# Editing a minibinder against a PadR family regulator

We start with a 74-residue minibinder that rests two helices against its target, a PadR family transcriptional regulator from Bacillota. Helix 1 supplies most of the interface, and helix 2 adds a smaller patch.

The starting design: GLTPAEQNAEDLEDAEMTLENVEIMLQDVKSDRERDRLAGELTRARRRKYARQARRAKAEIRELRAEIRRLRAQ

The target: MIDTQLMKGILEGCVLSVIAEHETYGYEILQRLTESGFTELGEGTMYPVLTRLEKNGCIQCRKEKSPLGPIRKYYSVTDAGAKHLKEFCESYKSITESAKKILKMEE

Predicted starting complex, target first:
């Protein structure tokens, strides 16, 4: 189980990273994060992050009517989103290296 | 900073966008279930997964609708 406050600090970057791998839809994002270990992640936590990324221009969407009927919303990363993801990964590495020293988490 | 009225309008827009996305996600669950059924791949485990995820999405939709009602009443 991942601490909720710790998860909130990294979730935006993780959502963005999933989308950056390939164009995908909301349910698939949730599945990918759950399979990677975010087993307590719910719609009430993930979808506000997705809304913020969309409003901030880090991801864009297109809507497609499927042969099975309903509309599916596909997300992809924008150039701004790719830059944001890179900056997140660099910050995450720096923060975790510093935190390991203070927390005495030797390899 | 935002005035109270401006903050309320932003919160309402965010909730409305999130509601639309969760409603579409509920359709994603239904579509993926039907895809699996047509392909002969809807196992008991997958059926339980889809049912659980649909219940959770519906619960979130109710919460968002309640939040939107509260924001509109302000």
């Amino acid at each position: 189980m991942i601490d909720t406050q710790l998860m909130k600090g990294i979730l935006e970057g993780c959502v963005l990273s999933v989308i950056a791998e390939h164009e995908t839809y909301g349910y698939e994002i949730l599945q990918r994060l759950t399979e990677s270990g975010f087993t307590e992640l719910g719609e009430g936590t993930m979808y506000p992050v997705l809304t913020r990324l969309e409003k901030n221009g880090c991801i864009q969407c297109r809507k497609e009517k499927s042969p099975l009927g309903p509309i599916r919303k596909y997300y992809s990363v924008t150039d701004a989103g790719a830059k944001h993801l890179k900056e997140f990964c660099e910050s995450y590495k720096s923060i975790t290296e510093s935190a390991k020293k203070i927390l005495k988490m030797e390899e | 900073g935002l005035t109270p009225a401006e903050q309320n309008a932003e919160d309402l827009e965010d909730a409305e966008m999130t509601l639309e996305n969760v409603e579409i996600m509920l359709q994603d669950v239904k579509s993926d279930r039907e895809r699996d059924r047509l392909a002969g791949e809807l196992t008991r485990a997958r059926r339980r997964k889809y049912a659980r995820q649909a219940r959770r999405a519906k619960a979130e939709i109710r919460e968002l609708r309640a939040e939107i009602r509260r924001l509109r009443a302000q």

Along helix 1, the binder's E13 and D14 pair with target K55, its T18, N21, V22 and M25 gather around target Y47, and its D28 and D32 pair with target R72. Helix 2 leans on target Y27 and E43. All structures and binding effects here come from computation, and experiments might tell a different story. Each round edits the current lead, the best binder so far, and is judged against it.

Round 1. Y50W enlarges a helix 2 tyrosine that rests on target Y27. The edit is predicted to diminish binding greatly. Tryptophan still touches Y27, but hydrogen bonds from the binder's D28 and K49 to the target disappear. The larger ring may disturb its neighbours, though these losses need not explain so large an effect.

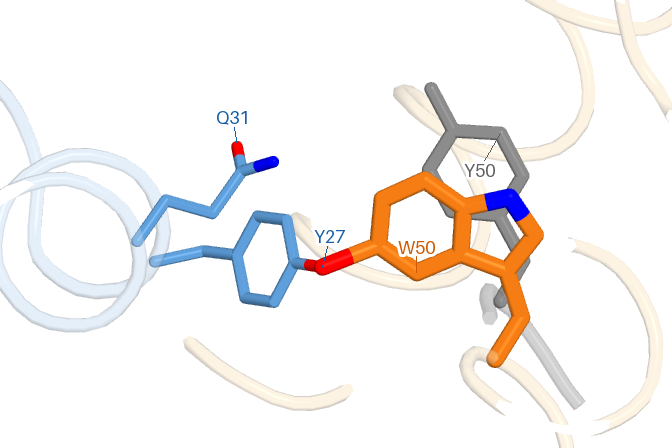
Y50W beside target Y27 and Q31, with the old side chain gray, the new one orange and target residues blue. Each close-up shows one of several predicted models, with close polar atoms joined by dashes; the text counts only contacts that most of the models share.

Round 2. D32P/R56V replaces a helix 1 aspartate that touches target Y25, Y27 and R72, and a helix 2 arginine paired with target E43. Predicted binding is sharply diminished, and the binder cannot be placed reliably. Both edits remove charges used in salt bridges, and proline can disrupt a helix, so either could be responsible.

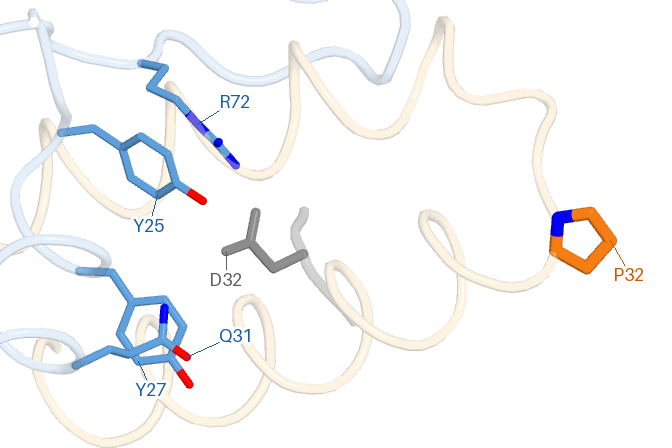
D32P laid onto the earlier design's pose, near target Y25, Y27 and R72.

Round 3. D28N neutralizes a helix 1 aspartate that lies against target Y25 and Y27, hydrogen-bonds to the Y27 backbone and pairs with R72. This is predicted to diminish binding severely. Asparagine instead bonds to the backbone of target I71 and merely rests on R72, while binder D32 loses its tyrosine contacts. The charge probably helps organize this patch.

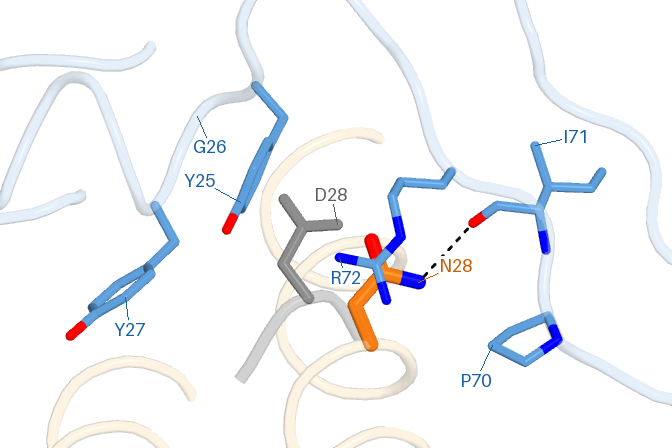
D28N among target Y25, Y27, I71 and R72.

Round 4. In helix 1, T18S/E20P changes a threonine that touches target Y47 and P48 and bonds to T51, along with a glutamate paired with target K63. Modelled binding is greatly diminished, with no dependable pose. A mid-helix proline is a plausible cause, but the missing methyl group and negative charge may matter too.

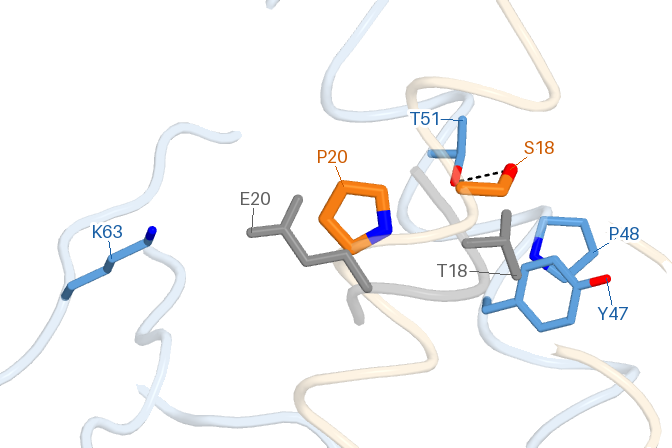
T18S/E20P with target Y47, P48, T51 and K63.

Round 5. D28I puts a branched hydrocarbon in place of the aspartate paired with target R72. We get a prediction of much diminished binding, and no convincing placement. Isoleucine's side chain can form neither a salt bridge nor a hydrogen bond, which likely suits this polar site poorly.

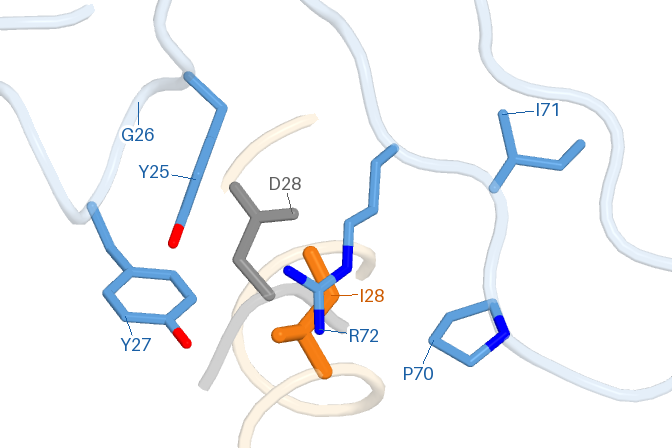
D28I near target Y25, Y27 and R72.

Round 6. I24L/R35G alters two helix 1 residues, an isoleucine against target K73 and an arginine that only grazes target Y25 and L68. Predicted binding is about the same, so the starting design remains the current lead. Leucine keeps the K73 contact and glycine makes no lasting one, suggesting that the arginine contributes little.

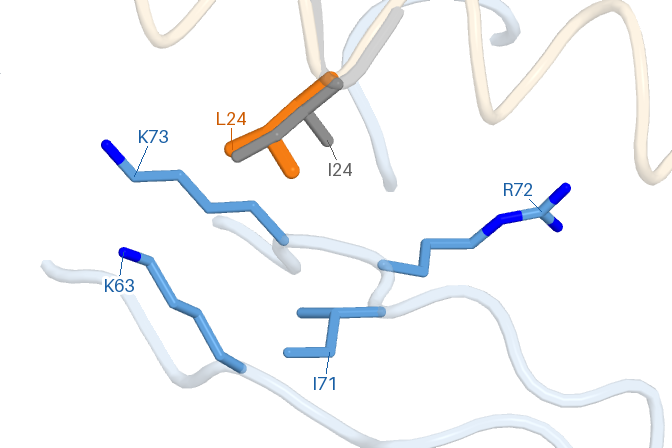
I24L beside target K63, I71 and K73.

Round 7. M17Y/Y50R replaces a helix 1 methionine lying on target T51 and K55, and the tyrosine on target Y27. Together they are predicted to diminish binding. The new tyrosine hydrogen-bonds to target E54 and K73, and the arginine to Y27. However, target K55 loses its packing with position 17 and its salt bridge with binder E13, which may outweigh those gains.

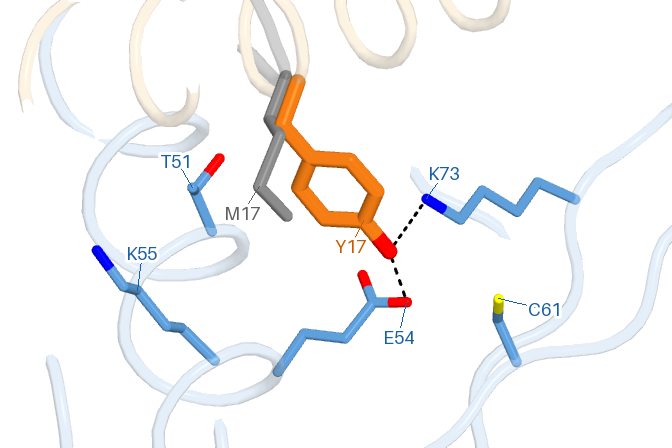
M17Y among target T51, E54, K55 and K73.

Round 8. M25F/Q53L changes the helix 1 methionine nestled among target Y27, E43 and Y47, plus a helix 2 glutamine on Y27. The pair diminishes predicted binding. Phenylalanine additionally reaches target G26 and L30, and leucine stays on Y27. More hydrophobic contact is apparently not enough, though we cannot separate the edits.

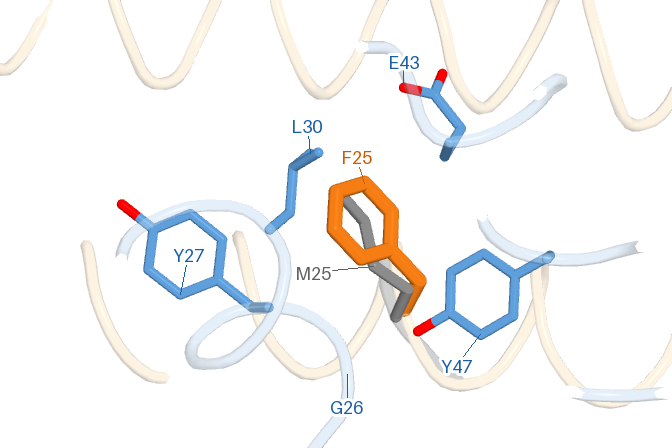
M25F among target G26, Y27, L30, E43 and Y47.

Round 9. M25H changes only that methionine between target Y27, E43 and Y47. It is predicted to boost binding, and the variant becomes the current lead. Histidine keeps the packing, reaches target L30 and hydrogen-bonds to E43 and Y47. Its ring can both donate and accept hydrogen bonds, which probably suits this partly aromatic, partly charged pocket.

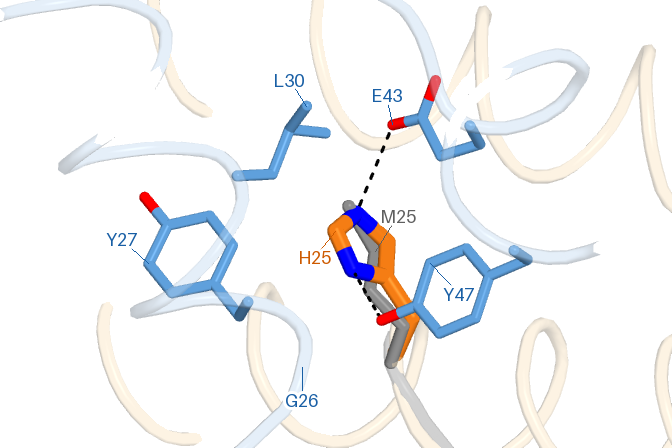
M25H among target Y27, L30, E43 and Y47.

Round 10. T18V/K49L swaps the threonine bonded to target T51 and a helix 2 lysine that now just brushes target Y27. Binding is predicted to diminish steeply, and no reliable pose emerges. Valine has threonine's shape without its hydroxyl, so the T51 bond is a reasonable suspect, although K49L may contribute.

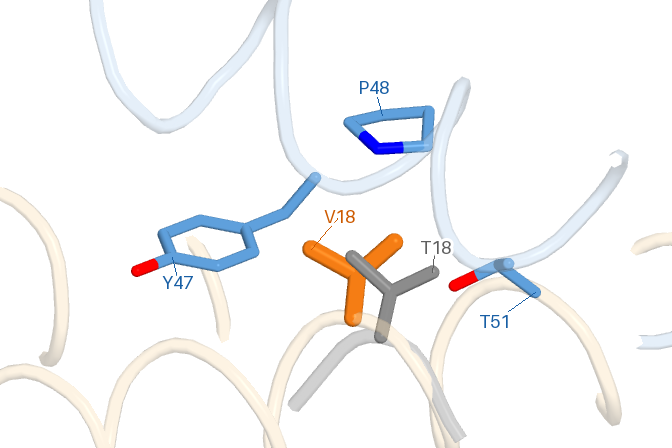
T18V beside target Y47, P48 and T51.

Round 11. H25L replaces the histidine bonded to target E43 and Y47. The computed result is strongly diminished binding. Leucine still lies against both but cannot hydrogen-bond to them, and bonds gained elsewhere apparently fail to compensate.

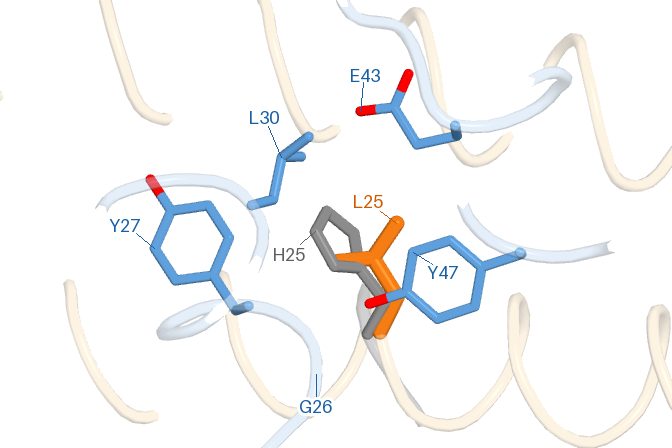
H25L with target Y27, E43 and Y47.

Round 12. D28R/E60Q reverses the charge facing target R72 and neutralizes a helix 2 glutamate resting on target E43 and G44. The combination is predicted to diminish binding greatly, leaving the pose uncertain. Repulsion between the arginines would fit the other results at position 28, but this round does not isolate it.

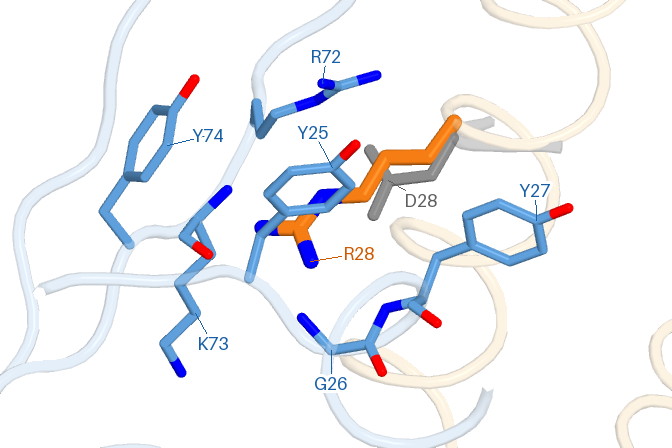
D28R laid onto the earlier design's pose, near target Y25, Y27 and R72.

Round 13. Q27G/E60V removes a helix 1 glutamine on target P70 and replaces that same glutamate by target E43 and G44. Predicted binding gets a boost, and both edits join the current lead. Glycine hardly reaches P70, which binder S31 now contacts, while valine sits on target G44. Removing a negative charge near E43 may ease repulsion, though either edit could supply the gain.

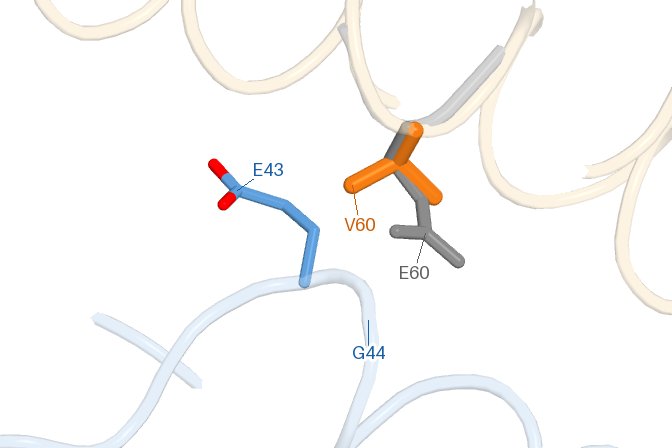
E60V beside target E43 and G44.

Round 14. D32H/Q53E changes the aspartate touching target Y27 and R72, and the glutamine now hydrogen-bonded to Y27. These edits are predicted to boost binding, and both are carried forward. Histidine gives up the R72 salt bridge but lies against target Y25 and bonds to it. Glutamate keeps the Y27 bond, and binder K49 adds its own. Closer engagement of the tyrosines may explain the joint benefit.

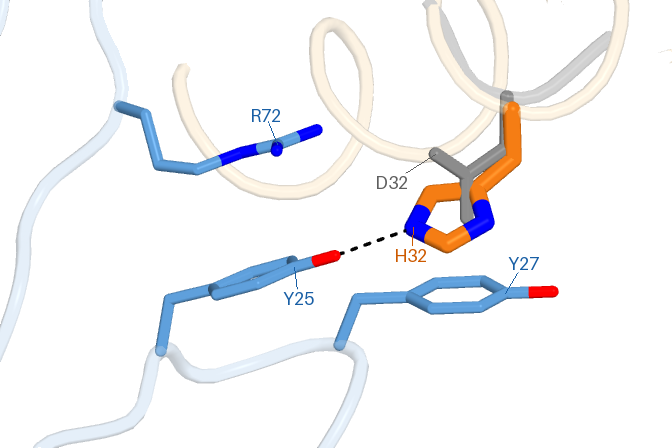
D32H with target Y25, Y27 and R72.

Round 15. H25L/R56N replaces the histidine bonded to target E43 and Y47, and the arginine paired with E43. In the prediction, binding diminishes sharply. Leucine occupies the pocket without hydrogen bonds and asparagine scarcely reaches E43, so the likely cost is leaving that carboxylate without its partners.

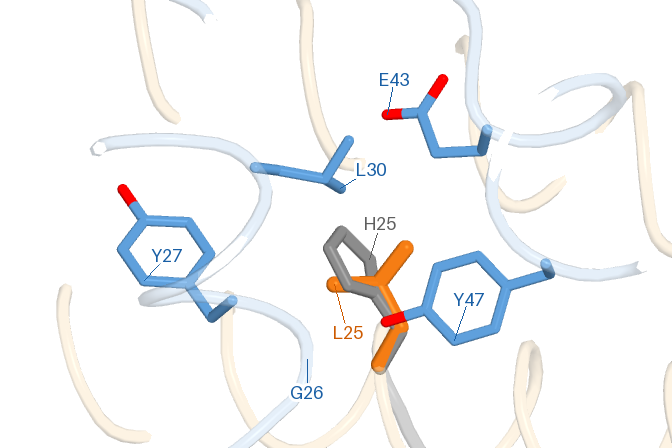
H25L among target Y27, L30, E43 and Y47.

Round 16. H25W puts a larger ring where histidine bonds to target E43 and Y47. It is predicted to diminish binding by a wide margin. Tryptophan extends to target G26 and L30 but makes neither bond, suggesting that polar fit matters more here than bulk.

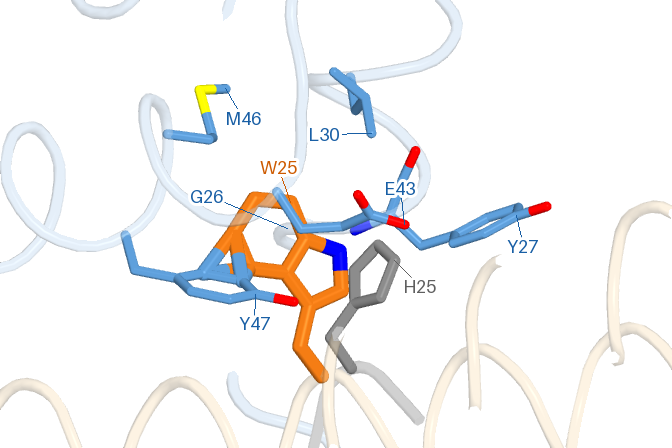
H25W among target G26, Y27, L30, E43 and Y47.

Round 17. E13Q/E53A removes a helix 1 charge paired with target K55 and the glutamate bonded to target Y27. Predicted binding holds about level, and neither edit is kept. Glutamine hydrogen-bonds to K55 while binder E10 takes up the salt bridge, perhaps compensating. Alanine loses Y27, so that contact appears dispensable in this setting.

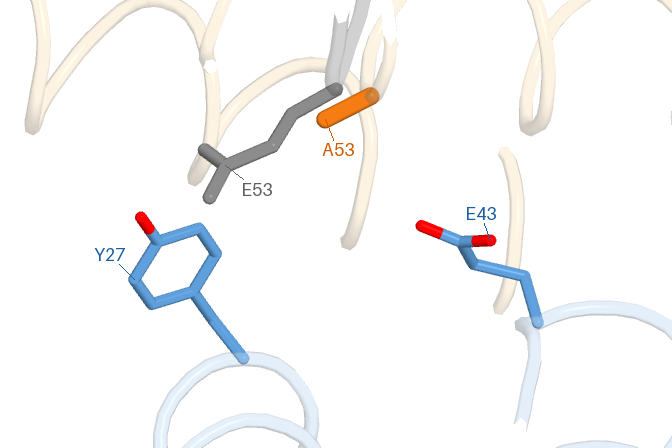
E53A near target Y27 and E43.

Round 18. D14E lengthens another helix 1 acid paired with target K55. Modelled binding is essentially unchanged, and the current lead stays. Glutamate preserves the salt bridge and adds packing against target T51 and K55, so either length seems acceptable beside this flexible lysine.

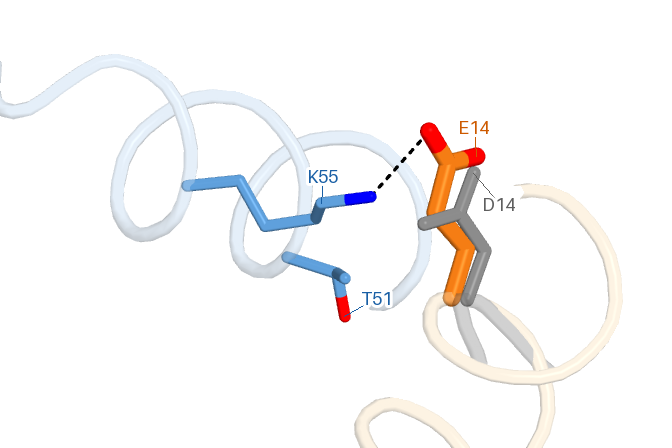
D14E beside target T51 and K55.

Round 19. I24W/H25R replaces the isoleucine on target I71 and K73, and the histidine bonded to target E43 and Y47. The two are predicted to diminish binding heavily. Tryptophan spreads onto target K63 and R72, while arginine forms a salt bridge with E43 but lacks the Y47 bond. That loss or crowding by either large side chain could be the cause.

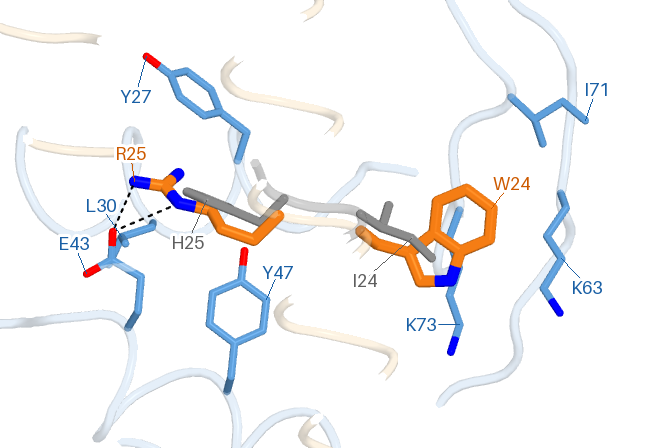
I24W/H25R with target Y27, E43, Y47, K63, I71 and K73.

The best design overall comes from round 14 and carries M25H/Q27G/D32H/Q53E/E60V. Together these edits are predicted to boost binding greatly over the start, and the interface is modelled with confidence.

Its sequence: GLTPAEQNAEDLEDAEMTLENVEIHLGDVKSHRERDRLAGELTRARRRKYAREARRAKAVIRELRAEIRRLRAQ

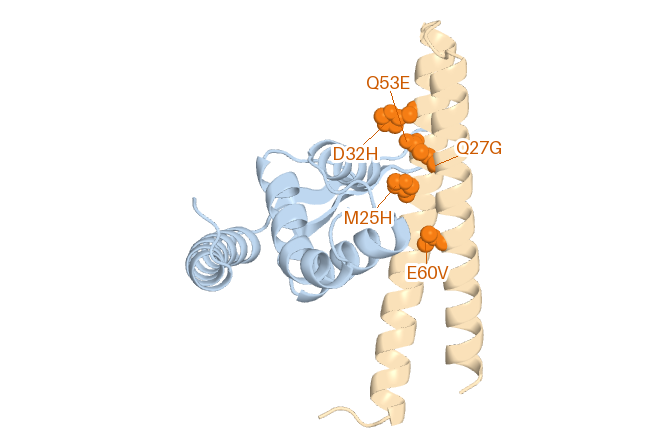
The final complex, with the target pale blue, the binder pale orange and side chains that differ from the start as orange spheres.

So what does this target want from a binder? The predictions favor histidine at position 25, packed among target Y27, E43 and Y47 and hydrogen-bonded to the latter two, and aspartate at 28, paired with target R72. Single edits support both choices. Paired edits suggest, less firmly, keeping threonine at 18 for target T51 and arginine at 56 for target E43. They also favor glycine at 27 together with valine at 60, and histidine at 32 together with glutamate at 53. Binder positions 13, 14 and 24 appear to tolerate conservative changes, and 53 even accepts alanine in the pair tested.

The predictions argue against losing the binder's negative charge at 28, placing leucine or bulkier side chains at 25, and enlarging its Y50 to tryptophan. Prolines in helix 1 are probably best avoided too. On this surface they favor well-matched polar partners within the packing over simply adding contact.